Substitutions in a nanobody against a gamma-butyrobetaine hydroxylase-like domain

The binder, a nanobody, covers a surface of β-strands and flanking loops on a bacterial gamma-butyrobetaine hydroxylase-like N-terminal domain-containing protein. All structures, gains, losses and neutral effects described here are computed rather than measured.

Target sequence: MAPDPRVYPSDIGPSEDERNLRVVWGDGVVSEYDPRSLRILCPCAGCVDEMTGERTLKAETVERGVYPTAIHYVGQYALQFVWSDGHSTGLYTFEYLREIWDRSVHEA

Starting nanobody: EVQLVESGGGVVQPGGSLRLSCAASGFIFKLYSMYWYRQAAGIERELIASINIFGRTKYVDSVKGRFTISRDNSENTMYLQMNSLRAEDTGLYYCAKLKEDPSAEYQPPTEENLVWGQGTLVTVSS

Modelled complex:
Amino acid sequence: MAPDPRVYPSDIGPSEDERNLRVVWGDGVVSEYDPRSLRILCPCAGCVDEMTGERTLKAETVERGVYPTAIHYVGQYALQFVWSDGHSTGLYTFEYLREIWDRSVHEA
Amino acid sequence: EVQLVESGGGVVQPGGSLRLSCAASGFIFKLYSMYWYRQAAGIERELIASINIFGRTKYVDSVKGRFTISRDNSENTMYLQMNSLRAEDTGLYYCAKLKEDPSAEYQPPTEENLVWGQGTLVTVSS
Repeated sequence: MAPDPRVYPSDIGPSEDERNLRVVWGDGVVSEYDPRSLRILCPCAGCVDEMTGERTLKAETVERGVYPTAIHYVGQYALQFVWSDGHSTGLYTFEYLREIWDRSVHEA
Repeated sequence: EVQLVESGGGVVQPGGSLRLSCAASGFIFKLYSMYWYRQAAGIERELIASINIFGRTKYVDSVKGRFTISRDNSENTMYLQMNSLRAEDTGLYYCAKLKEDPSAEYQPPTEENLVWGQGTLVTVSS
């Protein structure tokens, strides 16, 4: 079975204006993510209650200038962001990244 | 394998200029912050400049206004333009990046969690 092109990235890197993370997906969609917004959406157990699914990280505690110092591929399904505030425990699956983008487009 | 190769060091008179390069291979360069360190004889390595994946830069006070870090993601290369060089700028200059270890917990940049080049020697003397 071929992987779903909607959640298979062909390129990941900084946007042309160097303000956002840019992802090109296998279906041709291009998504962009504000770094602080991604940090606020960290899916790890320290930022989201595992039992309830509620976000425990308060957005006001995340500094405005936060950025990834490195982005590691994890297998062929996720990214680990190493954040400038020292946080690196979140595993952002490609499916999750695509969900973030799809939700933002539909709600606009 | 990850490789970082510095070049552009040499001997220069005070007030002179040099441009260092760091050629990178074996990793996705544009997804990493990059760092310049220097080491004078008998002293620990000192972080002097950094550039993040979005091109934003930081400098220690002793080089601010004289040194400019830059990157070219299409050439997998980082640069350090050094102007108004002084005798105290003499030393080995290293480029560095965080190791690729997604199973390990994040630690601040340290000698153990950075990948280093071999260094390029800068000598400022009259």

Numbering is sequential along each chain, with no antibody scheme applied. Initially, CDR1 lies along the target strand from Thr69 to Tyr73, CDR2 sits around target Pro14 and Pro68, and CDR3 reaches the loop bearing target Ser88. Each trial modifies the reference, meaning the best design so far, and is compared with it.

1. L31Y, Y32W and P102T together are predicted to impair binding severely. In the reference, binder Leu31 rests against target Ile12, Ile71 and Tyr73, binder Tyr32 hydrogen-bonds to target His72, and binder Pro102 is peripheral. The variant cannot be placed reliably, possibly because larger rings crowd the CDR1 contact.

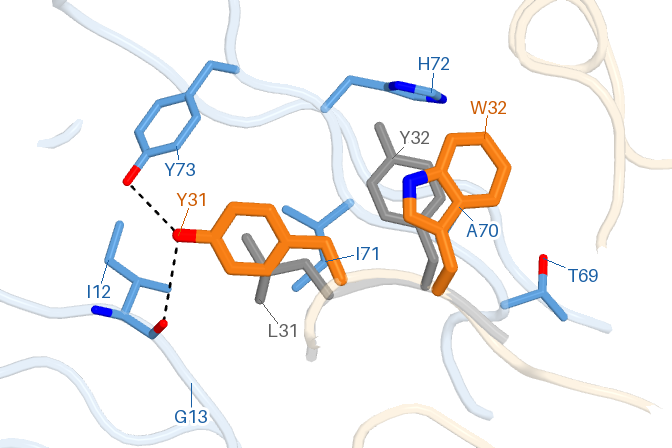
L31Y and Y32W near target Ile12 and Thr69 to Tyr73, with old side chains gray, new ones orange and target residues blue. Only one of the repeated predictions is pictured each time, with dashes for its possible hydrogen bonds; a bond that most other predictions lack is treated as absent in the text.

2. Y32F with I53P ranks far lower, and no dependable binding mode emerges. The binder loses the Tyr32 hydroxyl beside target His72 and the Ile53 side chain against target Pro68. Proline may also distort the CDR2 backbone.

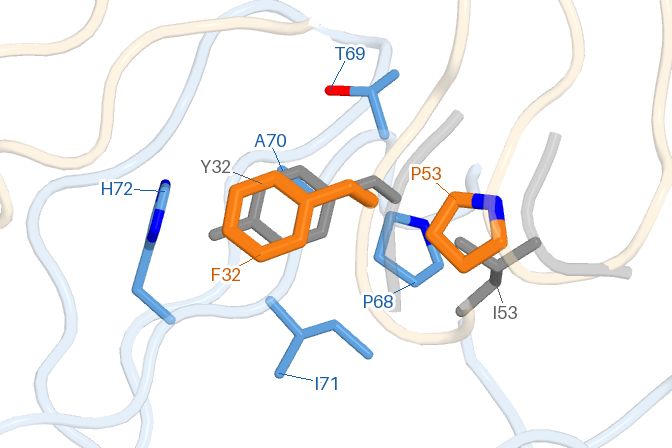
Y32F and I53P beside target Pro68 to His72.

3. Y32F alone underperforms in silico. Phenylalanine retains the packing against target Ala70 and His72 but lacks the hydrogen bond to His72, suggesting that the hydroxyl contributes. The milder loss implies that I53P adds to the damage in trial 2.

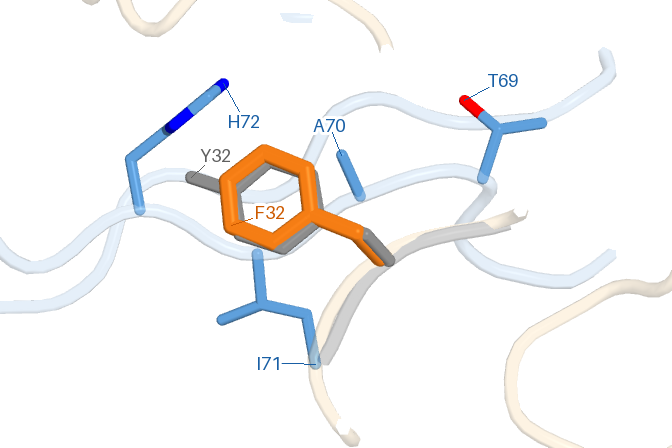
Y32F beside target Ala70 and His72.

4. N52D is predicted to improve binding and enters the reference. Both side chains lie against target Tyr67, so the contacts do not explain the gain. Aspartate adds a negative charge to CDR2 with little change in shape.

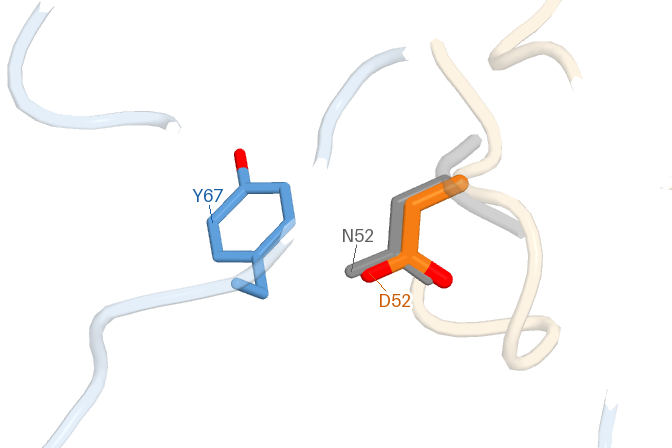
N52D next to target Tyr67.

5. Combining K30Y and R56L is predicted to be strongly deleterious. Binder Lys30 forms a salt bridge with target Asp11, which tyrosine cannot reproduce, and binder Arg56 leans on target Tyr67. The variant has no reliable placement, and either substitution could be responsible.

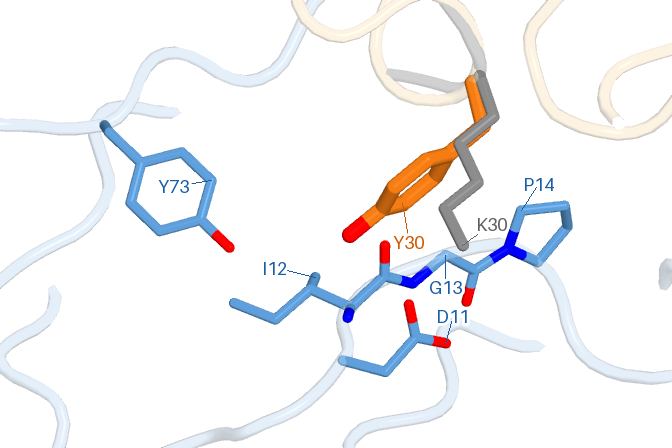
K30Y near target Asp11 to Pro14, with the variant overlaid on the earlier pose.

6. Y32N ranks lower. Asparagine only grazes target Thr69 and Ala70, giving up the packing and hydrogen bond at target His72, while binder Leu31 loses contact with target Tyr73. The shorter side chain appears to leave CDR1 less well seated in this background.

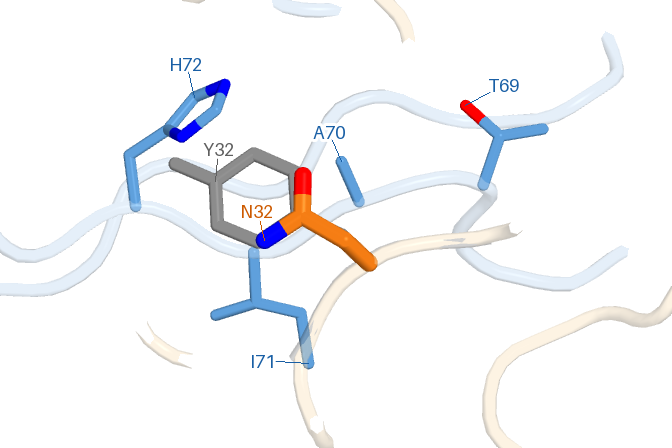
Y32N beside target Thr69 to His72.

7. K99T is predicted to be neutral and is not retained. Lysine and threonine each make only marginal contact with target His72, consistent with a minor interface role for this CDR3 position.

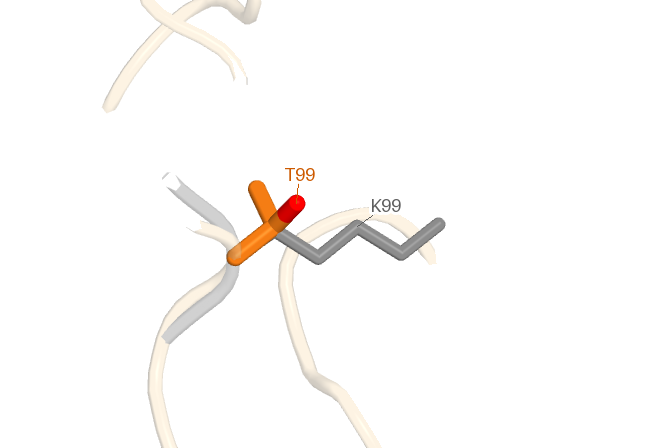
K99T, with no target residue close enough to be drawn.

8. S33L with P102L underperforms heavily in silico, leaving the binding mode uncertain. Binder Ser33 nestles against target Thr69 and bonds to its backbone through both main chain and hydroxyl, whereas binder Pro102 merely brushes target Gln80. Leucine lacks the hydroxyl and may be too bulky at position 33, although removing the CDR3 proline could also matter.

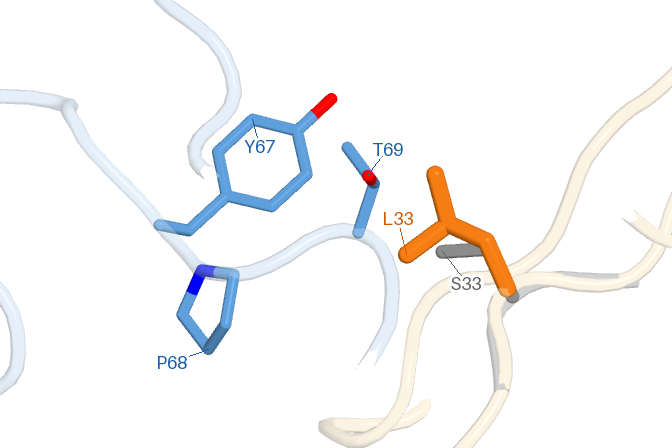
S33L near target Tyr67 to Thr69, with the variant overlaid on the earlier pose.

9. K30E and Y106D are jointly predicted to diminish binding sharply. Glutamate replaces the salt-bridge partner of target Asp11 with a like charge, and aspartate removes the ring resting on target Gly86. No reliable complex is obtained. Repulsion from Asp11 is plausible but is not tested separately.

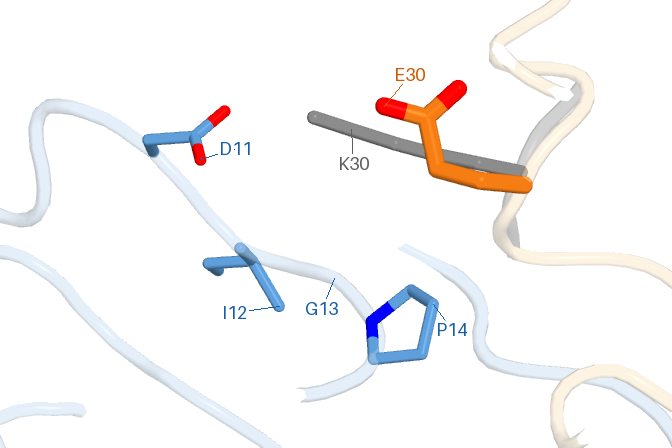
K30E near target Asp11 to Pro14.

10. Y32V ranks far lower. Valine loses the interactions with target His72 and only skims target Thr69 and Ala70. Binder Leu31 also parts from target Tyr73, and binder Phe54 from target Arg19, suggesting that this short, β-branched residue disturbs the fit beyond its own site.

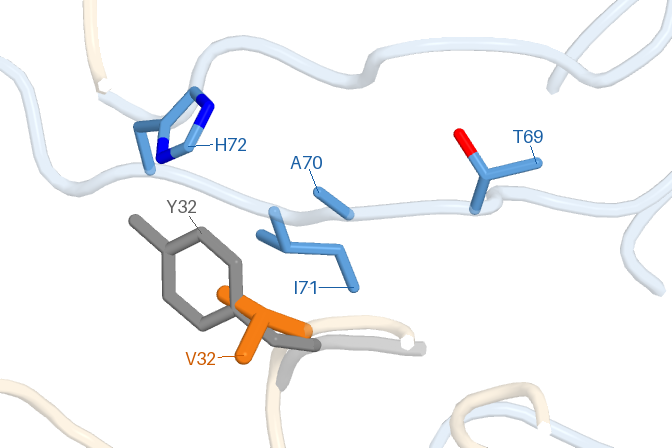
Y32V beside target Thr69 to His72.

11. F54M is predicted to impair binding greatly. Binder Phe54 occupies a pocket lined by target Pro14, Glu18, Arg19, Asn20, Pro35 and Pro68. Of these, methionine keeps only Pro14 and Asn20 while reaching target Leu21, and binder Tyr106 loses contact with target Gly86. A flat, rigid ring probably fills this proline-lined pocket better than a flexible chain.

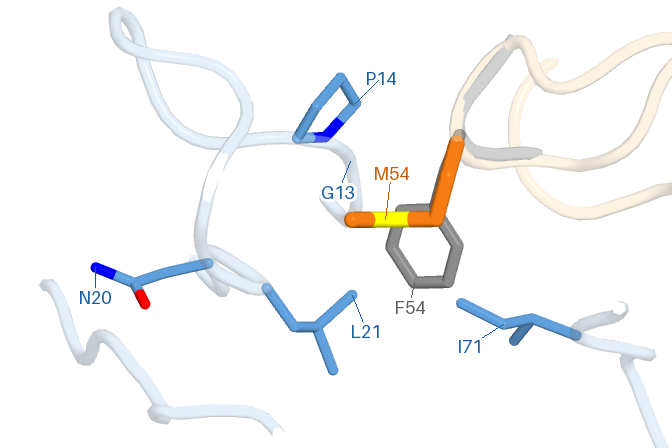
F54M near target Pro14, Asn20 and Leu21, with the old binder overlaid on the new pose.

12. D52P underperforms in silico. Proline preserves the contact with target Tyr67, and binder Ile53 gains contact with target Thr69, so the loss is not evident from packing. The missing charge or a constrained CDR2 backbone may account for it.

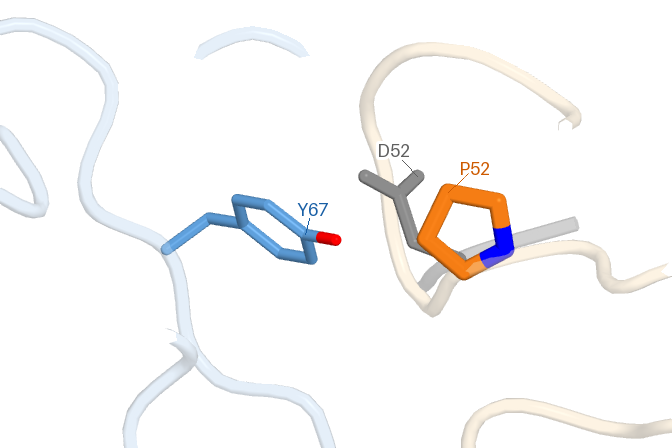
D52P next to target Tyr67.

13. Y32D is predicted to be deleterious. Like asparagine, aspartate falls short of target His72 and lightly touches target Thr69 and Ala70. Binder Lys30 and Leu31 lose their packing against target Pro14 and Tyr73, respectively, again suggesting a loosened CDR1.

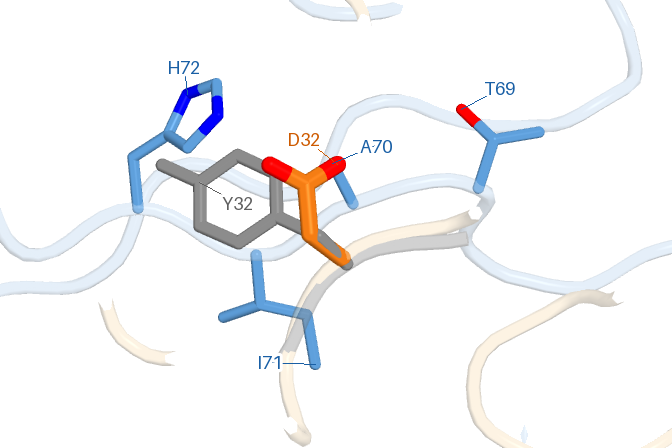
Y32D beside target Thr69 to His72.

14. E100R with Y106R is predicted to boost binding, and both are carried forward. Binder Arg100 keeps the glutamate's contact with target His72 and adds a hydrogen bond to the backbone of target Tyr73, a role suited to a long hydrogen-bond donor. Binder Arg106 stays against target Gly86 and gains a backbone hydrogen bond to target Ser88. Nearby, binder Glu105 now bonds through its backbone to Ser88 and meets target Thr89. CDR3 thus appears more closely engaged, though neither substitution can be credited alone.

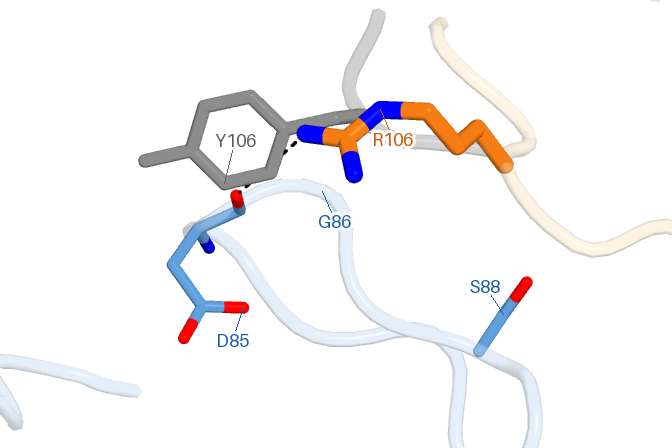
Y106R near target Asp85, Gly86 and Ser88, with the old binder overlaid on the new pose.

15. The combination of I53L, E105K and Q107V ranks far lower. Binder Leu53 retains contact with target Pro68 and Ile71 and adds Thr69, while binder Lys105 preserves the backbone bonding to target Ser88. Binder Val107 still meets target Val82 but cannot make the glutamine's hydrogen bond to target His72. These modest changes do not clearly explain so large a drop.

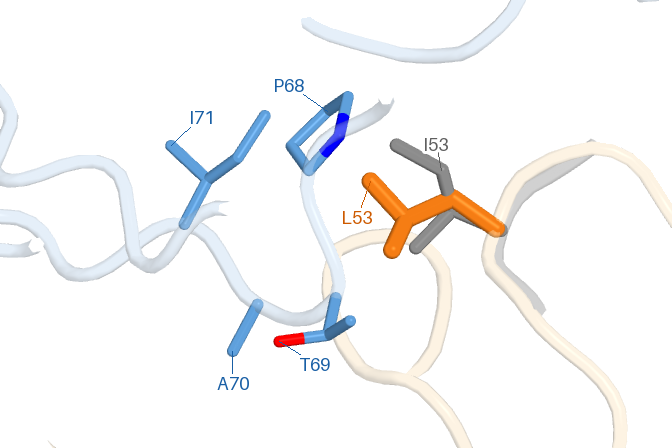
I53L beside target Pro68 to Ile71.

16. Y32R, Y35F and R100Y together underperform by a wide margin in silico. Binder Arg32 lies against target Ala70 and His72 without the tyrosine's hydrogen bond, and binder Phe35 loses a faint contact with target Thr69. Binder Tyr100 bonds to target Gln80 instead of the Tyr73 backbone. Hydrogen bonds from binder Lys58 to target Tyr67 and from binder Glu105 to target Ser88 also disappear, so the penalty may be spread across the interface.

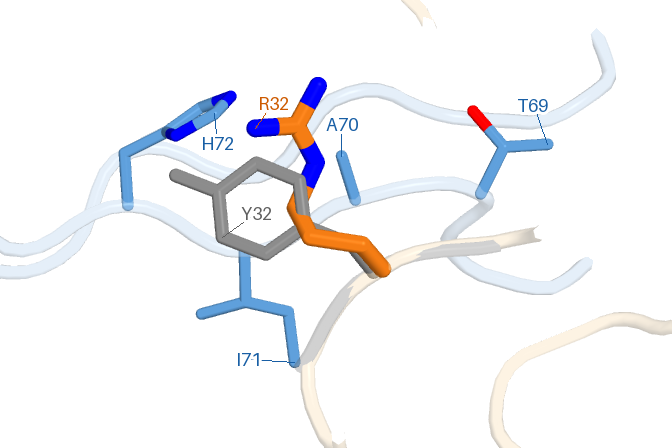
Y32R beside target Ala70 and His72.

17. F54N, R100W and R106T are collectively predicted to be highly deleterious, and the variant cannot be docked with confidence. Asparagine offers a small polar group to the pocket between target Pro14 and Pro68, while the arginines at target His72 and Gly86 are both removed. An underfilled pocket would agree with trial 11, but the effects are not separable.

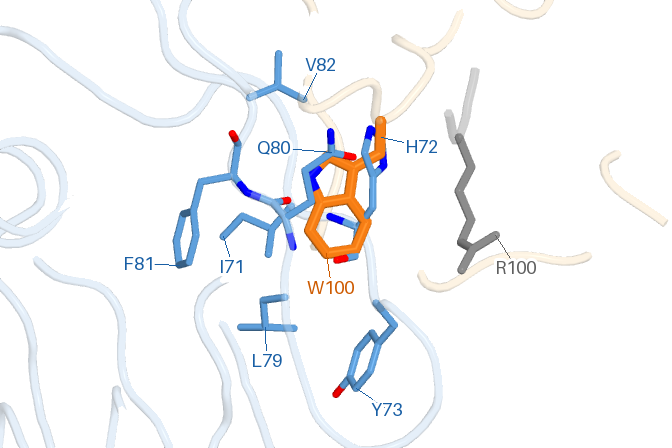
R100W near target His72, Tyr73 and Gln80, with the variant overlaid on the earlier pose.

18. I28P, Y32N and E105K together outperform the reference in silico, and all are retained. Binder Pro28 keeps the isoleucine's contact with target Tyr73. Binder Lys105 keeps the interactions with target Ser88 and Thr89, as expected where hydrogen bonding uses the main chain. Binder Asn32 only brushes the target strand and loses the bond to His72. Elsewhere, binder Asp101 gains a backbone hydrogen bond to target Gln80, and binder Gln107 trades its bond to target His72 for backbone pairing with Gly86 and packing against Ser88. Binder Lys58 loses its bond to target Tyr67. Because Y32N alone ranks lower in trial 6, its partners or the remodelled CDR3 may compensate for it here.

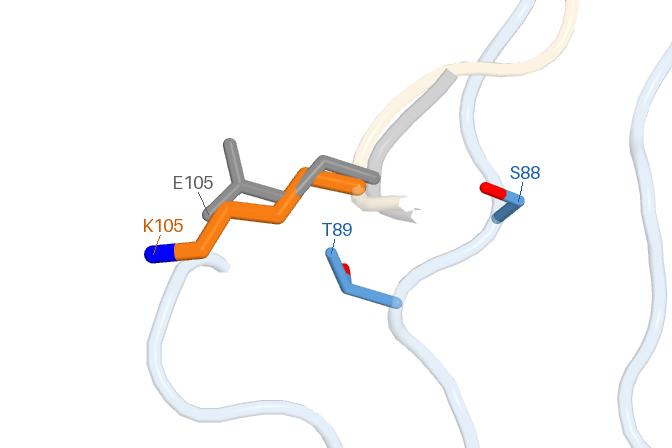
E105K next to target Ser88 and Thr89.

19. I53W, F54R and A104S in combination are predicted to diminish binding greatly and are discarded. In the reference, binder Ile53 fits against target Pro68, Ala70 and Ile71, binder Phe54 fills the adjacent pocket, and the backbone of binder Ala104 bonds to target Ser88. No trustworthy complex results, perhaps because CDR2 cannot accommodate the added bulk and charge.

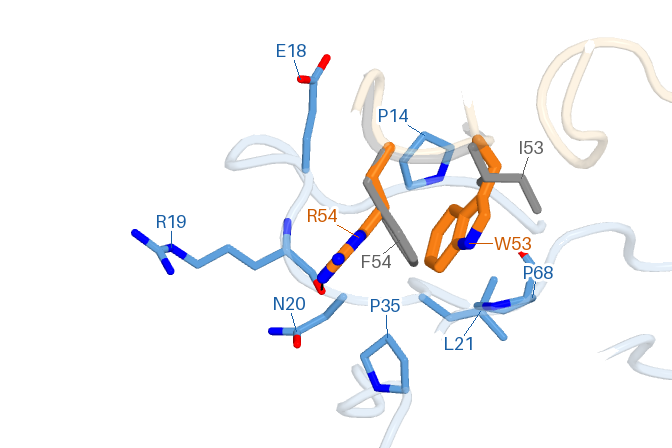
F54R and I53W near target Pro14, Asn20, Pro35 and Pro68.

The best design overall comes from trial 18 and carries I28P, Y32N, N52D, E100R, E105K and Y106R. It ranks far higher than the starting nanobody, and its interface is predicted with confidence.

Final nanobody: EVQLVESGGGVVQPGGSLRLSCAASGFPFKLNSMYWYRQAAGIERELIASIDIFGRTKYVDSVKGRFTISRDNSENTMYLQMNSLRAEDTGLYYCAKLKRDPSAKRQPPTEENLVWGQGTLVTVSS

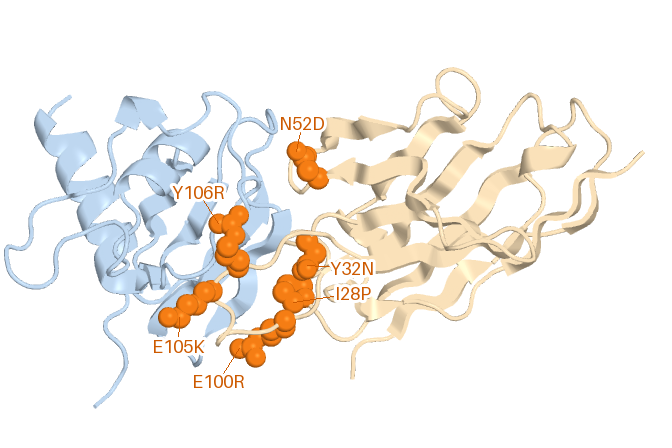
The final complex, with the target pale blue, the binder pale orange and side chains that differ from the start shown as orange spheres.

Against this target, the predictions favor engagement by all three CDRs. In CDR1, they favor a positive Lys30 opposite target Asp11, an aliphatic Leu31 among target Ile12, Ile71 and Tyr73, and a small, hydroxyl-bearing Ser33 at target Thr69, although these positions are varied only in combinations. In CDR2, single substitutions support an aromatic Phe54 in the proline-lined pocket and aspartate at position 52 beside target Tyr67. In CDR3, the favored arrangement pairs arginines at positions 100 and 106 with main-chain hydrogen bonding to target Gly86 and Ser88, while binder position 105 keeps its contacts with either charge.

The predictions disfavor replacing binder Phe54 or introducing proline at positions 52 and 53, and less directly, removing the positive charge at position 30 or adding bulk at 31 and 33. At binder position 32, tyrosine outranks every single replacement tried, probably by both packing against and bonding to target His72. Asparagine appears there in a higher-ranking design only alongside other substitutions and a more extensively engaged CDR3.